Researcher: The target is the regulatory protein GemA from Bacillota.

Target sequence: MAKISKGQNAKIWAMARQLDLDSDLLHEFVYNYTGEKSIAALSRSQAAKVIDVMESRLGSRPANRVSKKQLWKIRQLARQLGWDDNPKRLQGFVKKYGGVDKPEWLSPAQAWKVIEGLKKLAERTENGG

Starting minibinder sequence: DDEEELLELLKQIFDFIRESDTAYDEVIDLFEDILEDVKDEEVAAQIRGMLAEIIAMRERRRQ

Co-folded model of the target and the binder:
């Protein structure tokens, strides 16, 4: 019976970090899929299954993404600018300053830049009357 | 190459241990096992450095 490889073992621990699993949660996750309490005790086949599931979760996990508070602020500023009637205006601004097609796909740093740009635009609109 | 890719995984595990302050014995065993097979001396030196630090963190925890 083939045992877990050193590469598989290392990959499971590295993916646990990427998924923000602590050690207790990692061991519980492994146990739920394999019945084994120890990662080092897994067969090669069991480790491959755990890795496949972890890769699937990692692929579906949101990347480092804008917070809900930042999203709310972006949408509030767009509403203040009168862009509710044409969502392509916000989309264009987000693309120009954030490099992505939707505000939900911004990183937190890109979202901050978009928010600051929208604030300056909203100030000009309020004052430029 | 395979040993450089493995080194990158071990760096992520090193960060895990530093952030979580747990699972020292399992990770030390893994690092020691990998180190036995590593042939590139530059890779091995980096693994030894991380392993020494992990062992030191475990010893502080055991006090």
């Amino acid at each position: 019976m083939a045992k877990i490889s050193k590469g598989q073992n290392a990959k499971i621990w590295a993916m646990a970090r990427q998924l923000d699993l602590d050690s207790d949660l990692l061991h519980e996750f492994v146990y739920n899929y394999t019945g084994e309490k120890s990662i080092a005790a897994l067969s090669r086949s069991q480790a491959a299954k755990v890795i496949d599931v972890m890769e699937s979760r990692l692929g579906s996990r949101p990347a480092n993404r804008v917070s809900k508070k930042q999203l709310w602020k972006i949408r509030q500023l767009a509403r203040q600018l009168g862009w509710d009637d044409n969502p392509k205006r916000l989309q264009g601004f987000v693309k120009k300053y954030g490099g992505v097609d939707k505000p939900e796909w911004l990183s937190p740093a890109q979202a901050w830049k978009v928010i600051e740009g929208l604030k300056k635009l909203a100030e000009r609109t309020e004052n430029g009357g | 190459d395979d040993e450089e890719e493995l080194l990158e995984l071990l760096k992520q595990i090193f960060d895990f241990i530093r952030e979580s302050d747990t699972a020292y014995d399992e990770v030390i065993d893994l690092f020691e096992d990998i180190l036995e097979d590593v042939k590139d001396e530059e890779v091995a030196a980096q693994i030894r450095g991380m392993l020494a630090e992990i062992i030191a963190m475990r010893e502080r925890r055991r006090q």

Modeller: The structures and effects discussed here are a model's predictions, plausible but untested by experiment.

Researcher: The first mutant carries Q12L in the binder's first helix and R62N in its third. What happens?

Modeller: The pair is predicted to strengthen binding. Binder Q12 lies against target A14 and hydrogen-bonds to Q18. Leucine gives up that bond but rests against target A14, R17 and Q18, whose carbon atoms may suit a nonpolar neighbour. Binder F16 also gains contact with target A16, while binder D15 loses its salt bridge to target R17. Position 62 has no lasting target contact either way, so Q12L is the likelier cause, though it is not isolated. Both substitutions enter the parent sequence, the best design so far.

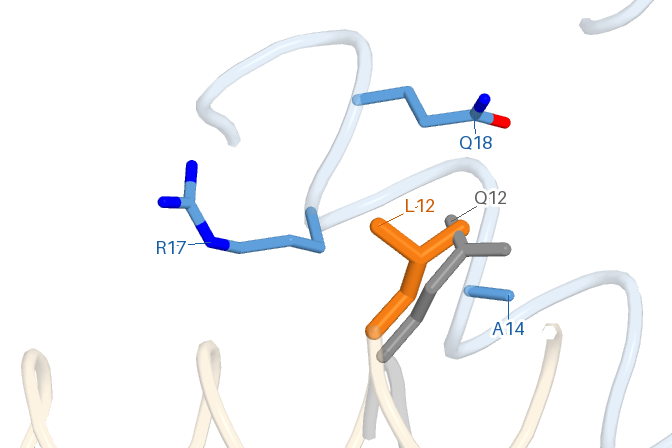
Q12L, with the old side chain in gray, the new one in orange, and target A14, R17 and Q18 in blue. Dashes in these pictures mark polar contacts in a single prediction; the description keeps to bonds found in a majority of the models.

Researcher: What about L6D, near the start of the first helix?

Modeller: That is a predicted loss, so L6 stays. The leucine only grazes target A10, and aspartate makes no stable contact, so the interface explains little. Aspartate is a poorer helix former and may unsettle the binder itself.

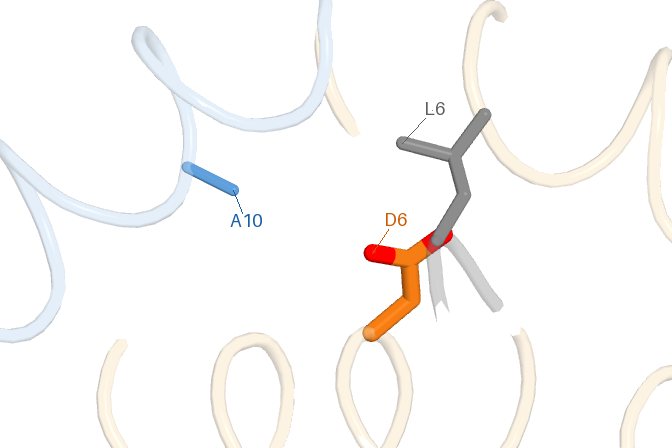
L6D beside target A10.

Researcher: And L9N, one turn along?

Modeller: It brings a predicted gain and joins the parent sequence. Leucine and asparagine both sit against target K11 and A14, so the contacts don't show why. Perhaps a polar side chain is more comfortable beside the charged lysine.

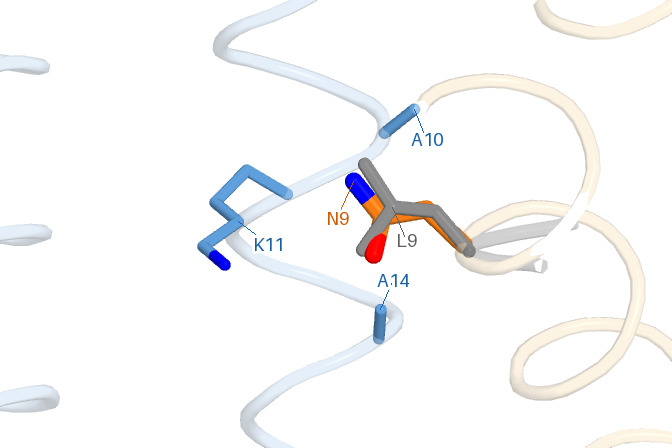
L9N with target A10, K11 and A14.

Researcher: What does I13A do, in the middle of that helix?

Modeller: It is predicted to strengthen binding, and it is kept. Isoleucine presses against target A10 and W13, whereas alanine only brushes target W13 and A14. Binder E19 also loses its salt bridge to target R17. Reduced contact is no explanation in itself, but a smaller side chain may let the binder settle more easily around the bulky tryptophan.

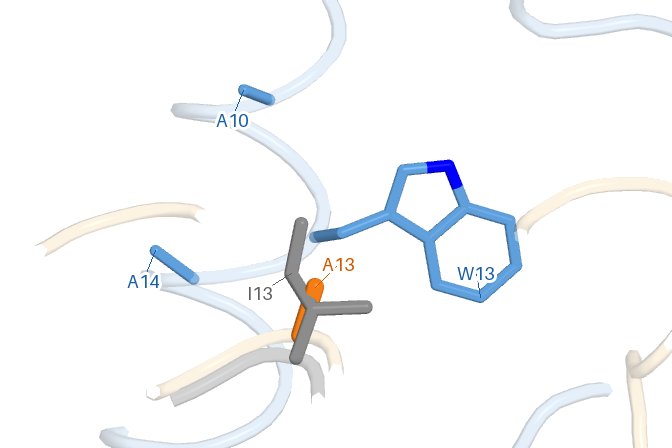
I13A with target A10, W13 and A14.

Researcher: How does E19D in the first helix fare with I34F in the second?

Modeller: The predicted loss is large, and neither is kept. Binder E19 only skims target R17, while aspartate forms a salt bridge with it. Binder I34 leans on target K6, and phenylalanine reaches target A10 as well. These added contacts don't account for the loss. The ring may be an awkward fit, or the shorter acid may strain the arrangement to reach the arginine, and this mutant cannot separate the two.

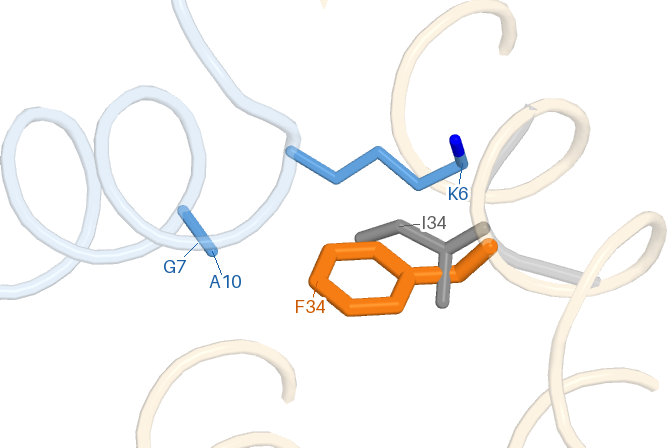
I34F with target K6, G7 and A10.

Researcher: What about S20N at the end of the first helix, with V38I in the loop after the second?

Modeller: Predicted binding hardly moves, and the parent sequence stands. Asparagine reaches target D22, where serine has no regular partner, but with no evident benefit. Neither valine nor isoleucine at binder position 38 keeps in contact with the target.

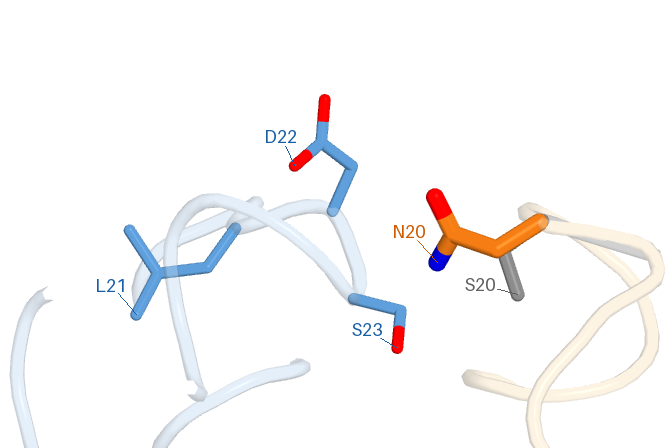
S20N with target L21, D22 and S23.

Researcher: And D15E alone, in the first helix?

Modeller: The prediction is about the same, so it is not adopted here. Both acids lie against target R17. Glutamate adds a methylene group but keeps the same charge and partner, which fits a neutral result.

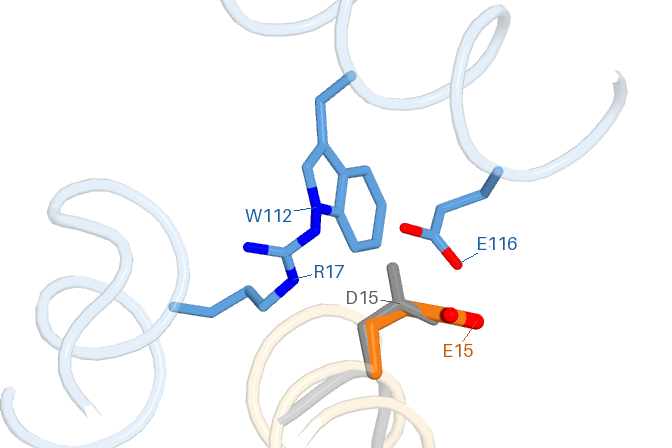
D15E with target R17, W112 and E116, the old binder overlaid on the new pose.

Researcher: Suppose S20N comes with A23G, in the loop after the first helix, and D33S, in the second helix.

Modeller: There is no clear predicted change, and the parent sequence stays as it is. Binder N20 again meets target D22. Glycine loses most of the contact that alanine's methyl group makes with target W13, while binder T22 comes to rest on target S23. At binder position 33, serine keeps both the packing and the backbone hydrogen bond with target K6. Small gains and losses may be cancelling.

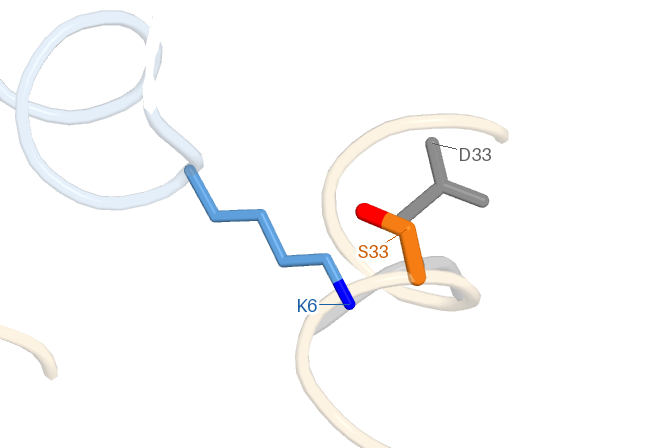
D33S beside target K6.

Researcher: What happens with L12Q, restoring the starting residue, plus L30N in the second helix?

Modeller: Together they are predicted to weaken binding, so both leucines stay. Binder Q12 regains its hydrogen bond to target Q18 and still touches A14, but leaves R17. Binder L30 covers target N9 and A10; asparagine remains against target N9 and hydrogen-bonds to the target backbone at K6 and A10. Elsewhere, binder L10 meets target A10, and binder D15 and E19 form salt bridges to target R17. The new polar bonds apparently fail to repay the lost nonpolar packing, perhaps because polar groups must shed water to form them. Neither substitution can be blamed alone.

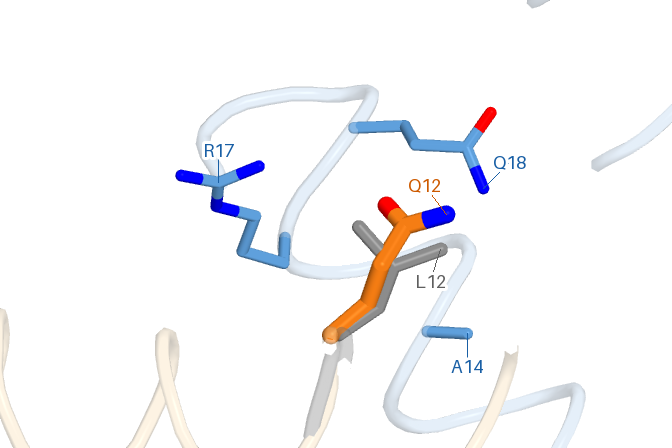
L12Q with target A14, R17 and Q18.

Researcher: How about E19D combined with E26A and I34V, both in the second helix?

Modeller: That mutant shows a large predicted loss and is dropped. Binder E26 lies along target W13 and hydrogen-bonds to H27; alanine cannot make that bond and scarcely reaches the ring. Valine at binder position 34 nearly loses touch with target K6, while binder D19 again forms a salt bridge to target R17. The thinner contact along the second helix is a plausible cause, but E19D is also in the I34F mutant and may contribute to both losses.

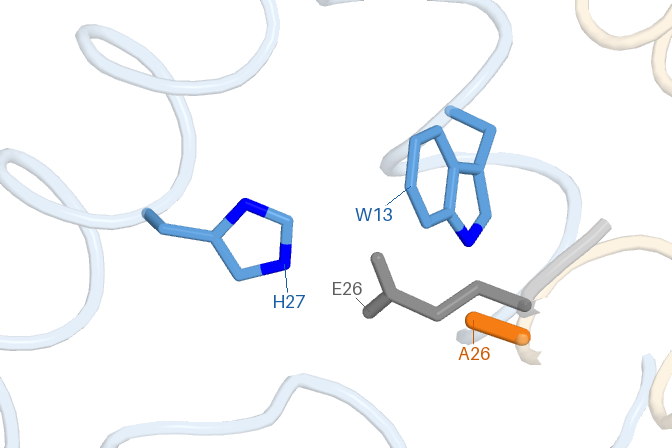
E26A with target W13 and H27.

Researcher: What do L12N, E26D and, at the end of the second helix, D37E do together?

Modeller: They are predicted to weaken binding sharply, and none is carried forward. Binder N12 stays against target A14 and hydrogen-bonds to R17, but lacks leucine's packing against target R17 and Q18. Binder D26 keeps its charge yet only brushes target W13 and H27, which suggests that reach matters here. Either acid at binder position 37 pairs with target K6. A salt bridge from binder E19 to target R17 appears, as does contact between binder L30 and target K6. Positions 12 and 26 look the likelier causes, though neither is isolated.

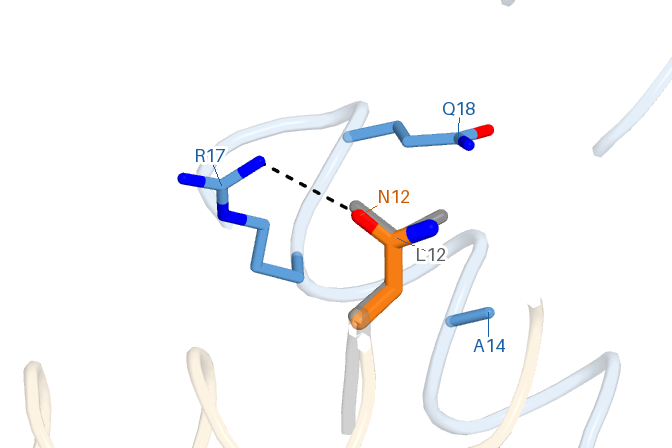
L12N with target A14, R17 and Q18.

Researcher: What does S20N do on its own?

Modeller: It leaves predicted binding essentially unchanged, and serine stays. Asparagine again adds contact with target D22. That residue sits in a loop, where an extra touch may be worth little more than the contact with water it replaces.

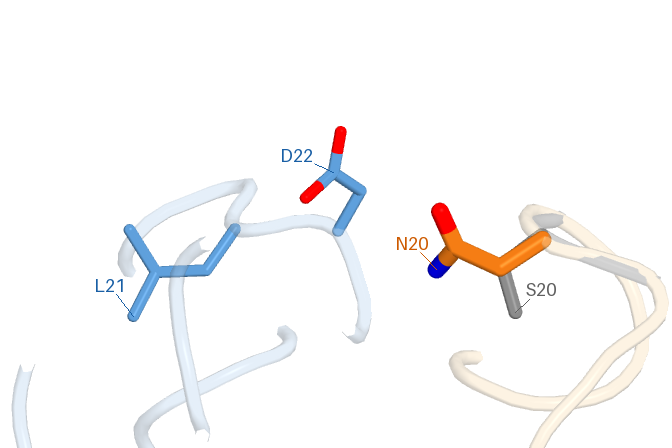
S20N with target L21 and D22.

Researcher: And T22S, in the loop between the first two helices?

Modeller: The predicted effect is negligible, so the parent sequence keeps threonine. Both residues only graze target S23, and threonine's extra methyl group seems to add little in this arrangement.

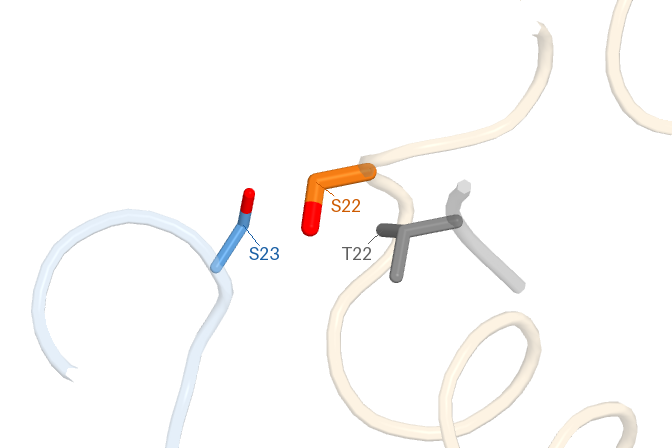
T22S beside target S23.

Researcher: What if D15E, A23G and D33S are combined?

Modeller: The result is a predicted gain, and this mutant becomes the parent sequence. Binder E15 still lies against target R17, and binder S33 retains the packing and backbone hydrogen bond with target K6. Binder G23 trades alanine's contact with target W13 for a light touch on W13 and S23. Nearby, binder S20 now meets target D22, and binder T22 rests on target S23 and hydrogen-bonds to its backbone. Glycine's flexibility may let the loop fit more closely. Yet D15E is neutral alone, and the other two are neutral alongside S20N, so the credit belongs to the combination.

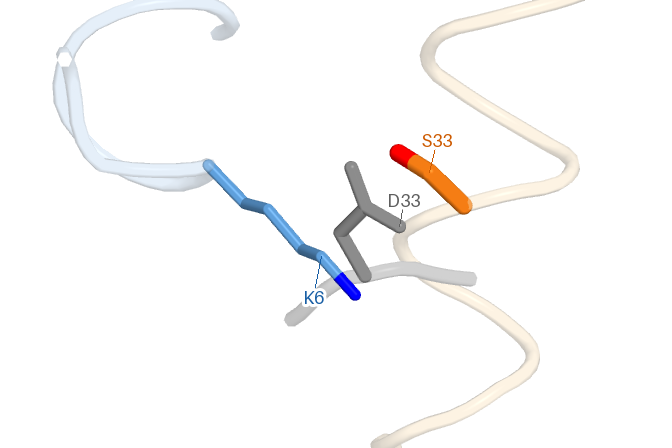
D33S with target K6.

Researcher: What about L30P, in the middle of the second helix?

Modeller: It is predicted to weaken binding severely, and leucine stays. Binder L30 sits against target N9 and A10, but the proline mutant cannot be placed reliably on the target, so its contacts are unknown. Proline lacks the backbone NH needed for helical hydrogen bonding and probably distorts this helix.

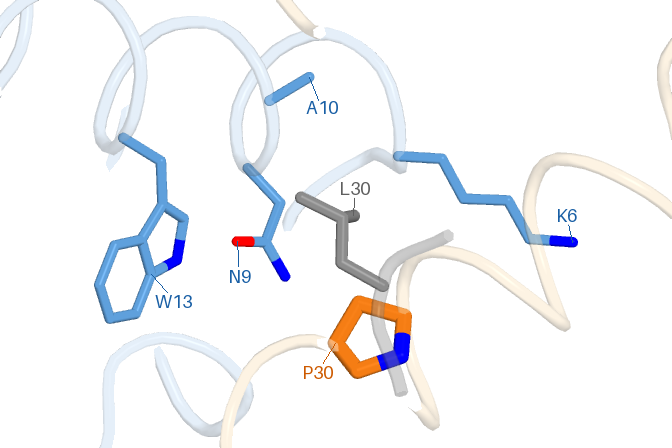
L30P with target K6, N9, A10 and W13, the mutant overlaid on the earlier design's pose.

Researcher: How do L10I and A13V in the first helix fare with I34W in the second?

Modeller: They give a large predicted loss and are discarded. In the parent sequence, binder L10 skims target A10, binder A13 skims target W13 and A14, and binder I34 rests on target K6. The mutant has no trustworthy bound arrangement to compare. Tryptophan may crowd the interface, and the beta-branched isoleucine and valine favor helices less than the residues they replace, but the cause remains unresolved.

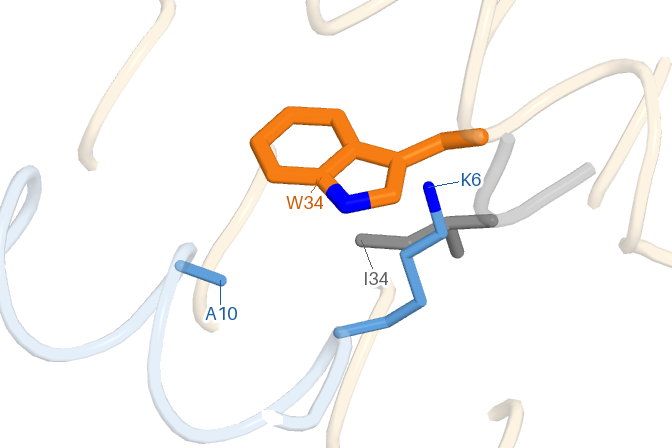
I34W with target K6 and A10.

Researcher: And F16E in the first helix, with T22I in the loop?

Modeller: Binding is predicted to weaken greatly, so neither is kept. Binder F16 spreads across target W13, A16, R17, L21, D22 and S23, whereas glutamate retains only W13 and R17. It also puts a negative charge in a partly nonpolar site near target D22. Binder I22 touches target S23 and D24 but loses threonine's hydrogen bond to the S23 backbone, which binder S20 now bonds to instead. Losing the aromatic ring seems the likelier cause, though T22I may share in it.

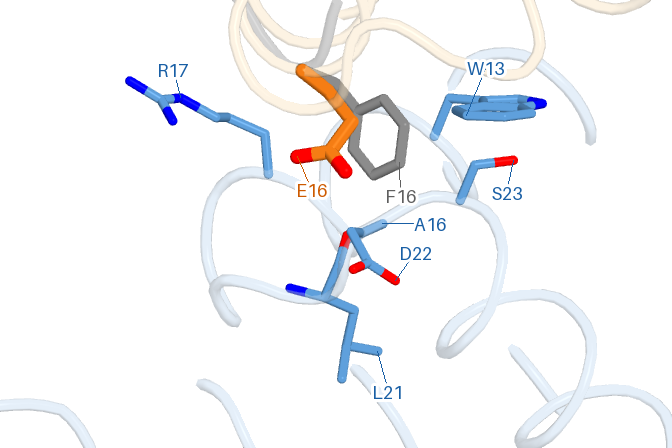
F16E with target W13, A16, R17, L21, D22 and S23.

Researcher: Which design comes out best overall?

Modeller: The one carrying L9N, Q12L, I13A, D15E, A23G, D33S and R62N. It shows a large predicted gain over the start, and its interface is modelled with confidence.

Final sequence: DDEEELLENLKLAFEFIRESDTGYDEVIDLFESILEDVKDEEVAAQIRGMLAEIIAMRERRNQ

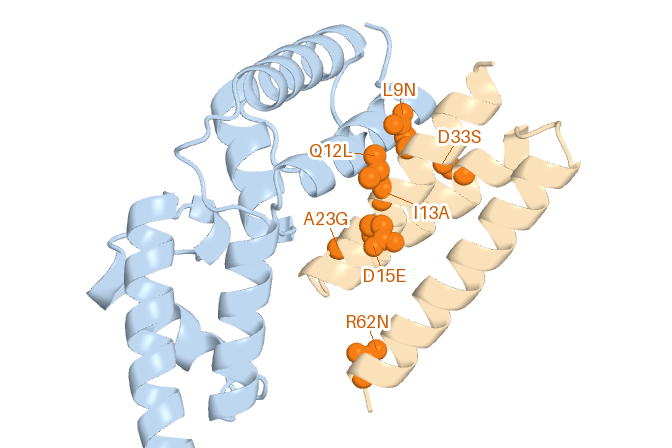
The whole final complex, with the target in pale blue, the binder in pale orange and side chains that differ from the start as orange spheres.

Researcher: What does this target want from a binder?

Modeller: The predictions favor two intact helices laid against the target helix that runs through K6 to Q18. On the binder's first helix, they favor an aromatic residue at 16, beside target W13 and R17, and leucine at 12, against target A14 and Q18. Asparagine is preferred to leucine at binder position 9, and alanine to isoleucine at 13. Binder E15 and E19 lie against target R17, though extra salt bridges there do not reliably help.

On the second helix, the favored pattern is a glutamate at 26, long enough to reach target W13 and H27, with leucine at 30 over target N9 and A10, and isoleucine at 34 against target K6. Binder V27 also touches target W13, and binder S33, E36 and D37 gather around target K6, although V27 and E36 are never varied. In the binder's loop, G23 is favored together with E15 and S33, in an arrangement where T22 bonds to the backbone of target S23.

The predictions argue against proline at binder position 30 and aspartate at 6. Less certainly, because the substitutions come in groups, they disfavor a charge at 16, polar residues at 12 or 30, shorter side chains at 19 or 26, and either a large aromatic or the smaller valine at 34.